The starting design was an antibody Fv modelled against a DUF3144 domain-containing protein from Pseudomonas, with its heavy chain lying across a largely helical surface. The structures are predictions, as are the effects of each sequence change, and nothing was measured experimentally. Residues are numbered sequentially along each chain.

Target sequence: MQTTDTALNSNTANAAALSQRLEAINEHVKASSASPAFKDATLKAGLAYAIFLTELEEGGTAHSEEQIQHLLERTEQHCHLYETEFTNLVKGSSEDE

Starting design: VH: EVKLLESGGGLVQPGGSLKLSCAASGFSIRIKSLNWVRQAPGKGLEWIGEILTIVDHTNYTPSLKDKFIISRDNAKNTLYLQMIKVRSEDTALYYCVRLPGRYGNSASWGQGTLVTVSA VL: QAVVTQESALTTSPGETVTLTCRSSTGAVTDGNYANWVQEKPDHLFTGLIGGTSNRIPGVPARFSGSLIGDKAALTITGAQTEDEAIYFCALRFSDVWVFGGGTKLTVL

The two are predicted to dock like this:
Amino acid sequence: MQTTDTALNSNTANAAALSQRLEAINEHVKASSASPAFKDATLKAGLAYAIFLTELEEGGTAHSEEQIQHLLERTEQHCHLYETEFTNLVKGSSEDE
Amino acid sequence: EVKLLESGGGLVQPGGSLKLSCAASGFSIRIKSLNWVRQAPGKGLEWIGEILTIVDHTNYTPSLKDKFIISRDNAKNTLYLQMIKVRSEDTALYYCVRLPGRYGNSASWGQGTLVTVSA
Amino acid sequence: QAVVTQESALTTSPGETVTLTCRSSTGAVTDGNYANWVQEKPDHLFTGLIGGTSNRIPGVPARFSGSLIGDKAALTITGAQTEDEAIYFCALRFSDVWVFGGGTKLTVL
Repeated sequence: MQTTDTALNSNTANAAALSQRLEAINEHVKASSASPAFKDATLKAGLAYAIFLTELEEGGTAHSEEQIQHLLERTEQHCHLYETEFTNLVKGSSEDE
Repeated sequence: EVKLLESGGGLVQPGGSLKLSCAASGFSIRIKSLNWVRQAPGKGLEWIGEILTIVDHTNYTPSLKDKFIISRDNAKNTLYLQMIKVRSEDTALYYCVRLPGRYGNSASWGQGTLVTVSA
Repeated sequence: QAVVTQESALTTSPGETVTLTCRSSTGAVTDGNYANWVQEKPDHLFTGLIGGTSNRIPGVPARFSGSLIGDKAALTITGAQTEDEAIYFCALRFSDVWVFGGGTKLTVL
């Protein structure tokens, strides 16, 4: 009972935070000087994760709790990778804006 | 309390453009799929399109895709419908709507905003 | 594009059970079409009743139920009331689009 409520609250908190990060990444990628291939790949991956987060928010998905955790982790990894690697690659130029 | 409130309707000449707004309250439009639907006088309902609010991804009824642009501002909790080169057949009540998917049970309809296209 | 077809009009009486149907031109309606049922009352007051084939929207009276019957989505009103006189629309999902039916005018005499 206590553990189940904590897991549900954690998934909801993760989804809300991840949705804000995905939104920011999508806007940044669209505005960036990155290659068309990099933009396309990043936006396609972001869309797949956004669909997952939306299904989860709308009352469920066919995924098990374990699959939900894996997809949340992969979504976070996508966000983290972009936030770290893209910033490192263009840090001197992008931050002047 | 969940509410959707459309605005921006009015009289517009053929060939003109108009941008409708839908203010959401009582829930966040983040992490949602939201829709525009219209009803012409004496007619049934026509789905215009949807937006996946996280990433600004849109789908439209194919015959309407060049006539409308759906957008949103998540910070303002607001959905938009840009109407392009309107024609007399675009006269209708315009609604923003939540339509639940396979597993969802959250549905909401606004009161609509009237667009009248008249020469 | 798919065409979604509903009865144009049905008449029932208070206390009777009535079933409205929603047919797809592309084949049998399944759970994958996410059937939605929406009630229109004067003046253009829309209320969602059912989503995802059978999921009653919170606050909707229990007399409203959704199901699949044969090849169609169905809305059943068990024990119709005079206040149920309205126009009822269904909507079906086909891949990345929604299509509304033409609506059924339900008269309760």

In CDR-H2, heavy L52, I54, V55 and H57 covered a mostly nonpolar patch that included target L22, L47, A50, I51 and L53. In CDR-H1, heavy R30 and K32 formed salt bridges with target E23 and E57, and heavy I31 lay against target S19, L53 and E57. Heavy N74, in the framework, hydrogen-bonded to target E23, while heavy Y103 in CDR-H3 rested on the target loop at G60 and T61. Each candidate was compared with its parent sequence, the best design up to that point.

The first candidate combined heavy L52Q and D56E. The leucine had rested on target A50, I51 and T54, and the aspartate had only grazed target K30. The pair was expected to weaken binding greatly, and the model could not place the antibody with confidence. A polar amide may have suited the nonpolar patch poorly, although the two mutations were not separated.

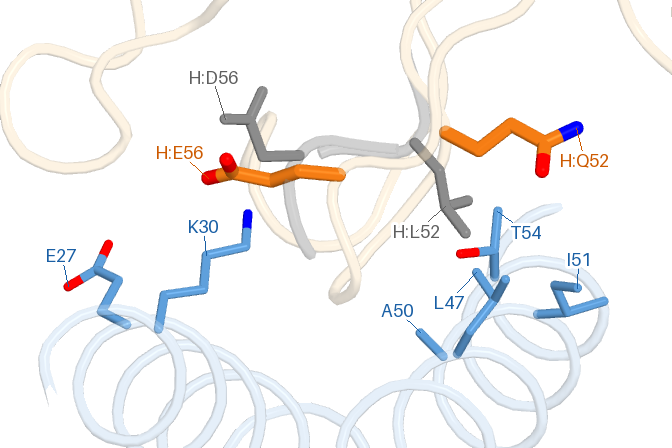
Heavy L52Q and D56E overlaid on the parent's pose near target K30, A50, I51 and T54, with old side chains in gray, new ones in orange and target residues in blue. These views use one predicted model apiece and draw its polar contacts as dashes; some don't hold up in repeat predictions, and the text doesn't count them.

Heavy L52D replaced the same leucine and came with heavy N105I, at a CDR-H3 position that brushed target E58. This variant was predicted to bind far less avidly than the parent sequence, and no reliable pose emerged. Burying a carboxylate against target A50 and I51 would be costly, but N105I may also have contributed.

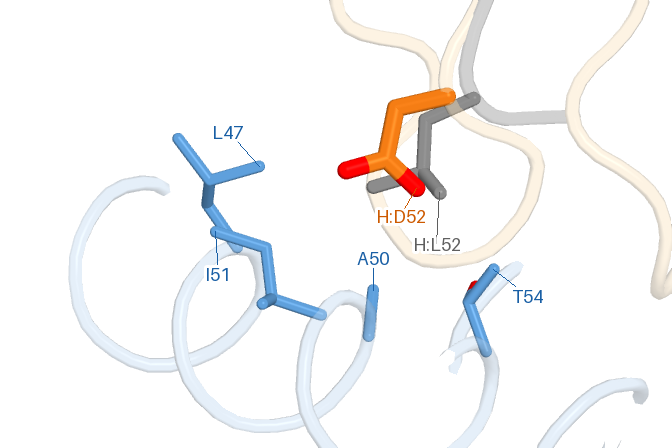
Heavy L52D overlaid on the parent's pose beside target L47, A50, I51 and T54.

Heavy V55F enlarged a residue that touched target N26 and A50 and made a backbone hydrogen bond to N26. Under this mutation, the interface was predicted to become much weaker. The placement was uncertain, perhaps because a rigid ring could not fit where the valine had sat.

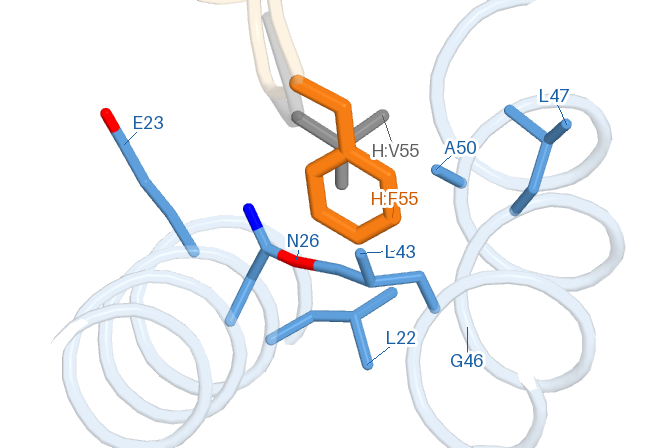
Heavy V55F among target L22, N26, L43, L47 and A50.

The next candidate paired heavy K32R, at the salt bridge to target E57, with heavy V55T, at the contact with target N26 and A50. These mutations were expected to weaken binding severely and left the binding mode unresolved. Threonine has valine's shape but trades a methyl for a hydroxyl, and arginine keeps lysine's charge with a different geometry, so either could have been responsible.

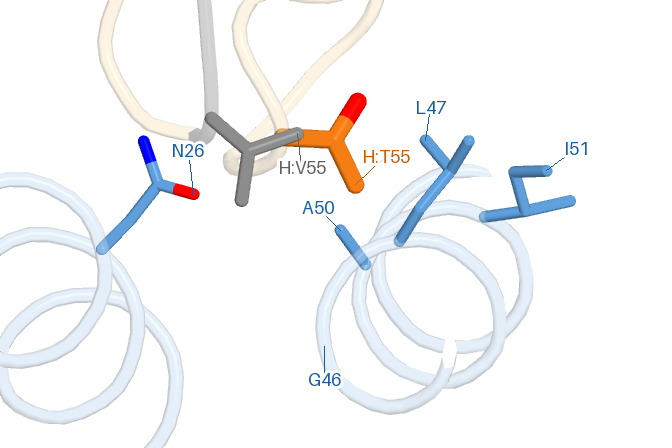
Heavy V55T overlaid on the parent's pose near target N26, L47 and A50.

Heavy I31Y altered the side chain lying against target S19, L53 and E57, while heavy D56P replaced the aspartate near target K30. The variant was predicted to bind far less avidly than its parent and could not be docked reliably. Tyrosine may have crowded the target, or proline may have distorted CDR-H2. The starting design remained the parent sequence.

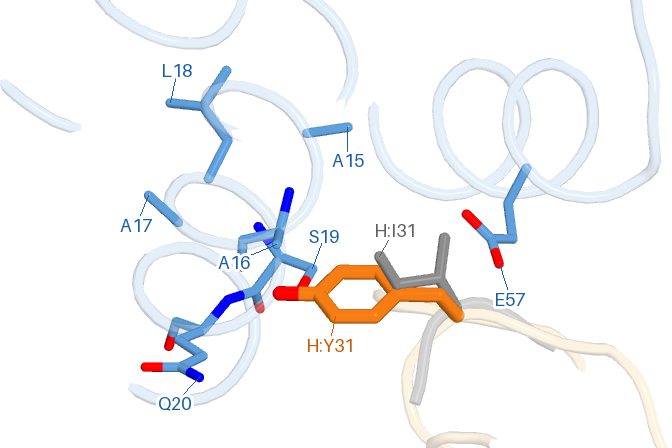
Heavy I31Y overlaid on the parent's pose near target A16, S19, Q20 and E57.

Heavy V55I and H57Y changed the valine on target N26 and A50 and the histidine on target L47. Under these mutations, the interface was predicted to become much stronger. Heavy I55 kept the valine's contacts, including the backbone hydrogen bond, and also reached target L22, L43 and L47, while heavy Y57 lay against target L43 and L47. Fuller burial of these leucines probably explained the gain, even though heavy R72 now sat near the like charge of target K30. Both mutations were carried forward.

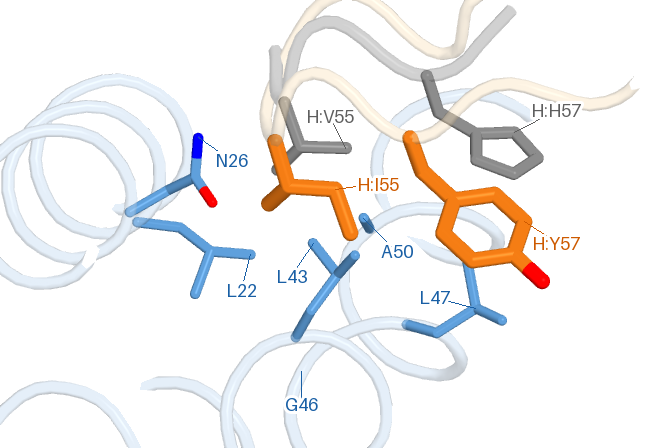
Heavy V55I and H57Y with target L22, N26, L43, L47 and A50.

Heavy Y57N then exchanged the ring on target L43 and L47 for a small amide. It was expected to weaken binding sharply, and no dependable pose was found. Asparagine presumably offered too little nonpolar surface to cover the leucines.

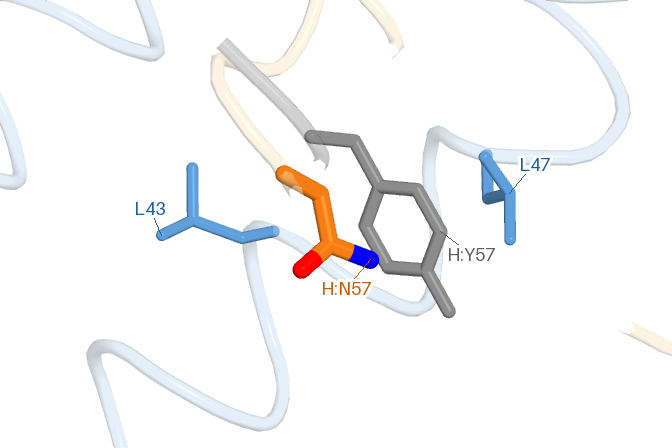
Heavy Y57N beside target L43 and L47.

The following candidate carried heavy I31A and Y103F. In the parent sequence, the isoleucine touched target A16, S19, L53, T54 and E57, and the tyrosine lay on target G60, T61 and A62. This variant was predicted to bind more avidly than its parent. The phenylalanine kept the loop contacts, but the alanine touched only target E57, and heavy L52 drew away from target A50, I51 and T54. The contacts therefore did not explain the improvement. Both mutations entered the parent sequence.

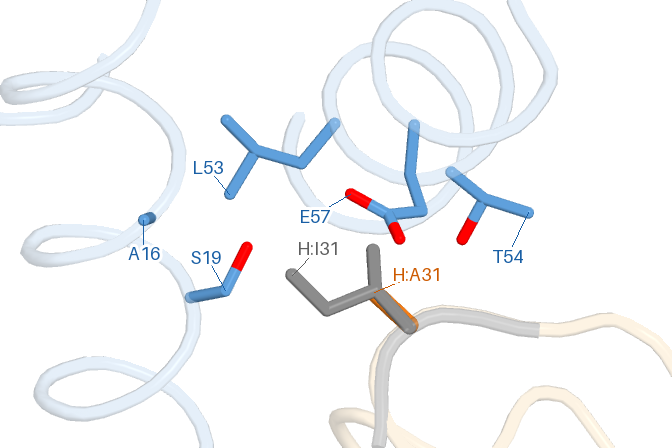
Heavy I31A near target A16, S19, L53, T54 and E57.

Heavy I55Q replaced the isoleucine seated among target L22, N26, L43, L47 and A50. Under this mutation, the modelled interface became far weaker. The glutamine hydrogen-bonded to the backbone of target L43 but lost L22 and N26, and heavy Y57 also left target L43. The new bond, together with added contacts from heavy R30 and L52, apparently could not compensate for the loss of a well-fitted hydrocarbon side chain.

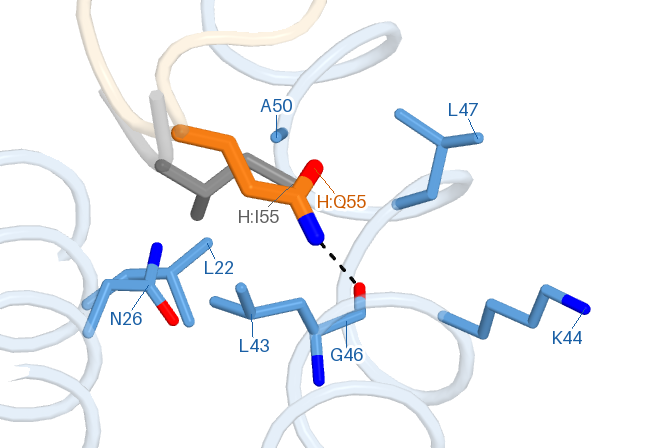
Heavy I55Q among target L22, N26, L43, L47 and A50.

Heavy F103Y restored the hydroxyl to the ring lying on target G60, T61 and A62. It was expected to leave binding essentially as it was, and the parent sequence was retained. Tyrosine made the same contacts, so the hydroxyl seemed to matter little. This reversion also pointed to heavy I31A as the main source of the earlier gain.

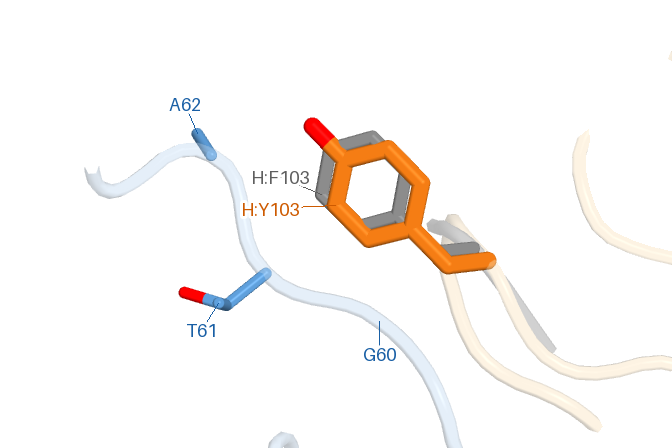
Heavy F103Y against target G60, T61 and A62.

Heavy D56G removed an aspartate that by then formed a salt bridge with target K30. The variant was predicted to bind more avidly than the parent sequence. Glycine made no persistent contact with the target, but heavy R72 no longer lay close to target K30. Relief of that repulsion, or greater backbone freedom in CDR-H2, may have outweighed the lost salt bridge. The mutation was kept.

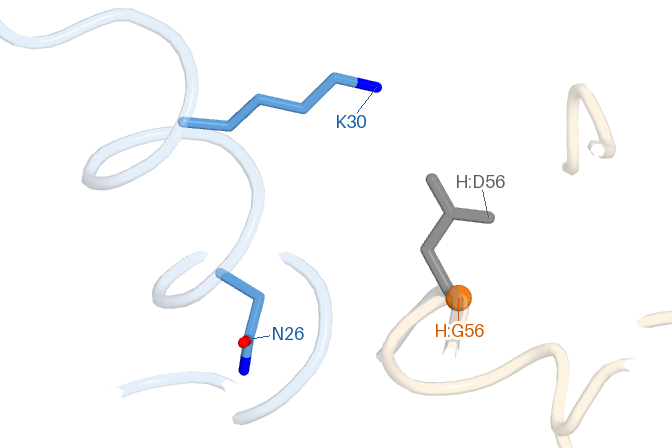
Heavy D56G near target N26 and K30.

Heavy K32N and I55T changed the lysine paired with target E57 and the isoleucine among target L22, N26, L43, L47 and A50. Under this combination, the interface was predicted to become much weaker. The asparagine only skimmed target T54 and E57. The threonine kept L47 alone of the former partners and made a backbone hydrogen bond to target K30, while heavy Y57 lost target L43. Either the missing salt bridge or the thinner nonpolar cover could have accounted for the decline.

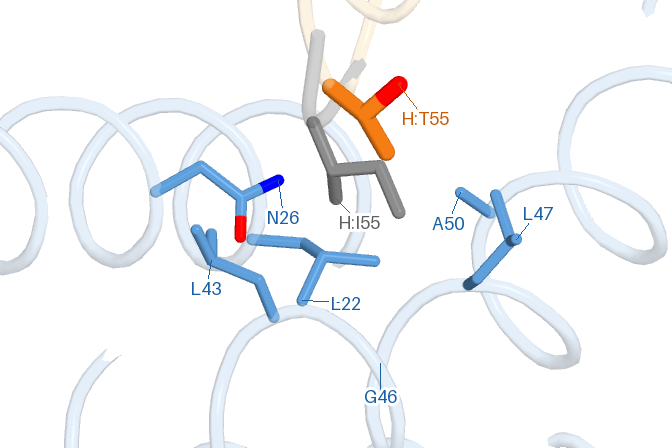
Heavy I55T among target L22, N26, L43, L47 and A50.

Heavy R30K, at the salt bridge to target E23, was tested with heavy I54W, whose isoleucine lay against target S19, L22, A50 and L53. The pair was expected to weaken binding greatly, and the model settled on no trustworthy arrangement. Tryptophan may have been too large for the site, though an effect of the lysine could not be excluded.

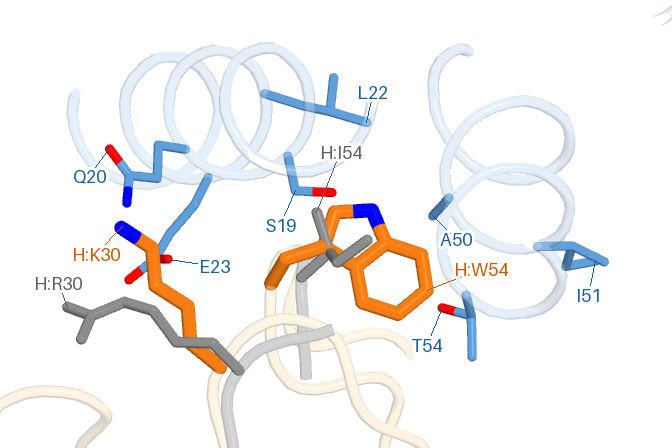
Heavy I54W and R30K overlaid on the parent's pose near target S19, L22, E23 and A50.

Heavy L52A shortened a leucine that now made only glancing contact with target L47 and I51. The variant was predicted to bind far less avidly than its parent and had no reliable pose. Such light contacts did not account for so large an effect. The leucine may instead have supported the shape of CDR-H2.

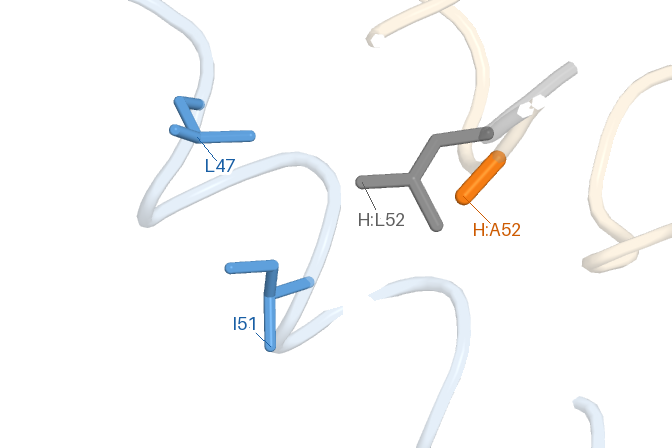
Heavy L52A overlaid on the parent's pose near target L47 and I51.

Heavy Y57V put a small branched side chain in place of the ring on target L43 and L47. Under this mutation, the computed interface became far weaker. Valine touched target L43 but no longer L47. Taken with the asparagine result, this suggested that the position needed the breadth of a ring and that nonpolar character alone was insufficient.

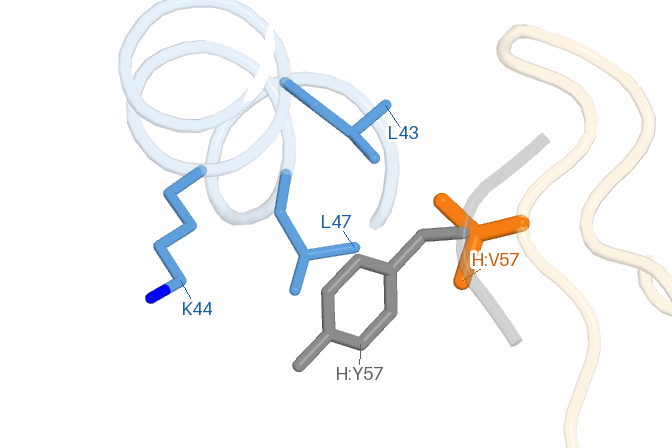
Heavy Y57V beside target L43, K44 and L47.

Heavy I54P was combined with F103Y, altering the isoleucine on target S19, L22, A50 and L53 and the ring on target G60, T61 and A62. These mutations were expected to weaken binding substantially. Tyrosine preserved the loop contacts, whereas proline touched target A50 and T54 and lost S19, L22 and L53. Because F103Y alone had made little difference in an earlier parent, the proline was the more probable cause.

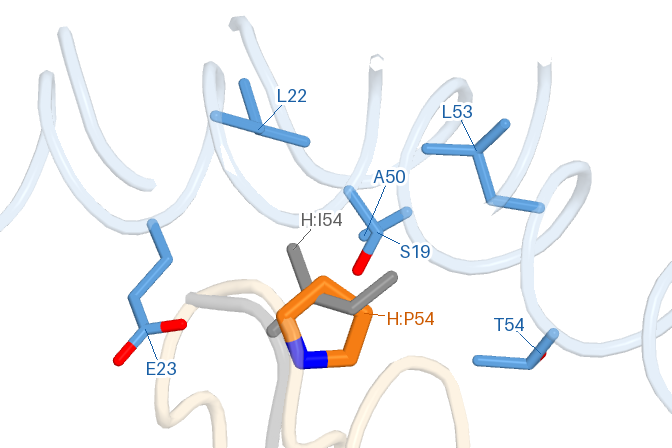
Heavy I54P near target S19, L22, A50, L53 and T54.

Heavy A31D and I55M replaced the alanine beside target E57 and the isoleucine among target L22, N26, L43, L47 and A50. The variant was predicted to bind far less avidly than the parent sequence. The aspartate brought a negative charge close to target E57. The methionine reached target G46 but lost L22, and heavy Y57 again left target L43. Repulsion and a poorer fit were both plausible causes.

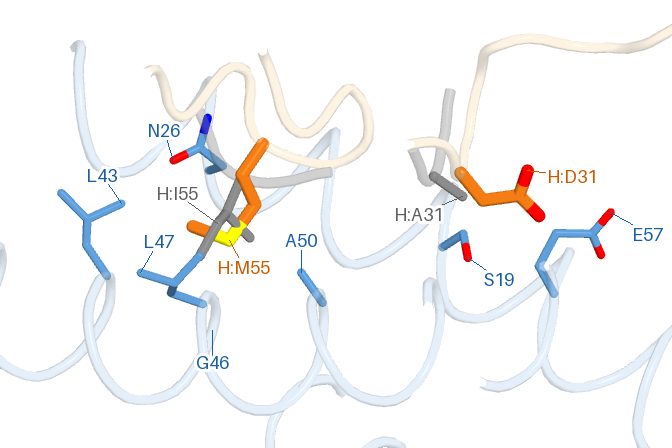
Heavy I55M and A31D with target N26, L43, G46, L47, A50 and E57.

Heavy I54H introduced a polar ring in place of the isoleucine against target S19, L22, A50 and L53. Under this mutation, the interface was predicted to become much weaker. Histidine hydrogen-bonded to target T54 and the backbone of A50 but lost S19 and L22, and the salt bridge between heavy R72 and target E27 disappeared. As with glutamine at heavy position 55, added hydrogen bonds seemed a poor exchange for the isoleucine's fit.

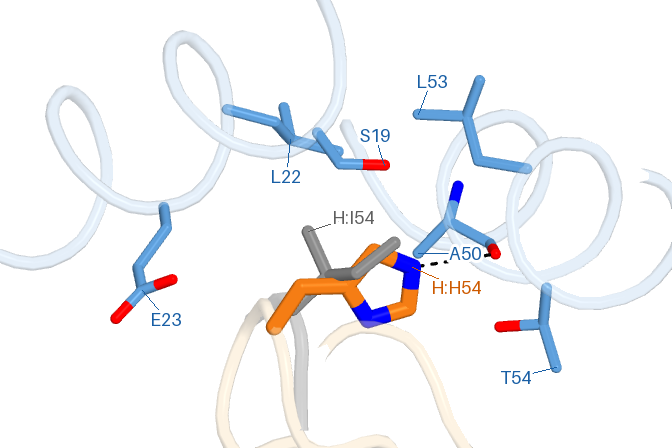
Heavy I54H near target S19, L22, A50, L53 and T54.

The best design overall carried heavy I31A, V55I, D56G, H57Y and Y103F, with the light chain unchanged. Its interface was modelled with confidence, and it was predicted to bind far more strongly than the starting design.

Final design: VH: EVKLLESGGGLVQPGGSLKLSCAASGFSIRAKSLNWVRQAPGKGLEWIGEILTIIGYTNYTPSLKDKFIISRDNAKNTLYLQMIKVRSEDTALYYCVRLPGRFGNSASWGQGTLVTVSA VL: QAVVTQESALTTSPGETVTLTCRSSTGAVTDGNYANWVQEKPDHLFTGLIGGTSNRIPGVPARFSGSLIGDKAALTITGAQTEDEAIYFCALRFSDVWVFGGGTKLTVL

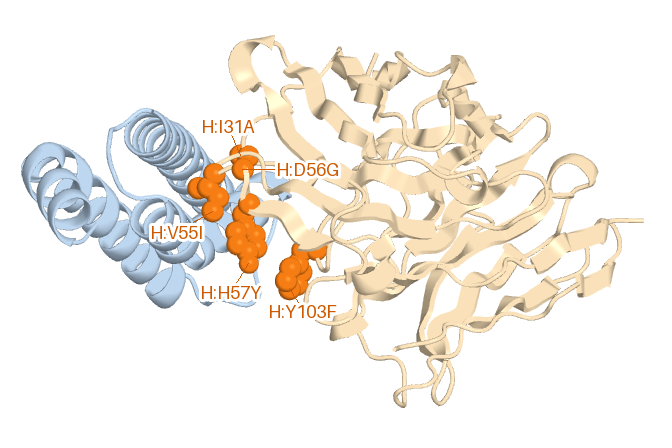
The whole final complex, with the target in pale blue, the binder in pale orange and the side chains that differ from the start as orange spheres.

For this target, the predictions favored close nonpolar cover of L22, L43, L47, A50 and L53 by CDR-H2, using isoleucines at heavy positions 54 and 55 and tyrosine at 57. Heavy L52 was best retained despite its light contact, and small residues suited heavy positions 31 and 56. Around this core, the favored design paired heavy R30, K32 and R72 with target E23, E57 and E27, respectively, and kept hydrogen bonds from heavy N74 to target E23 and from the heavy G101 backbone to target E58. Either phenylalanine or tyrosine served at heavy position 103, against the target loop from G60 to A62.

The predictions argued against polar or bulky aromatic replacements at heavy positions 54 and 55, and against shrinking the side chains at 52 or 57. Prolines in CDR-H2 and a negative charge beside target E57 also appeared unfavorable, although these were tested only alongside other mutations.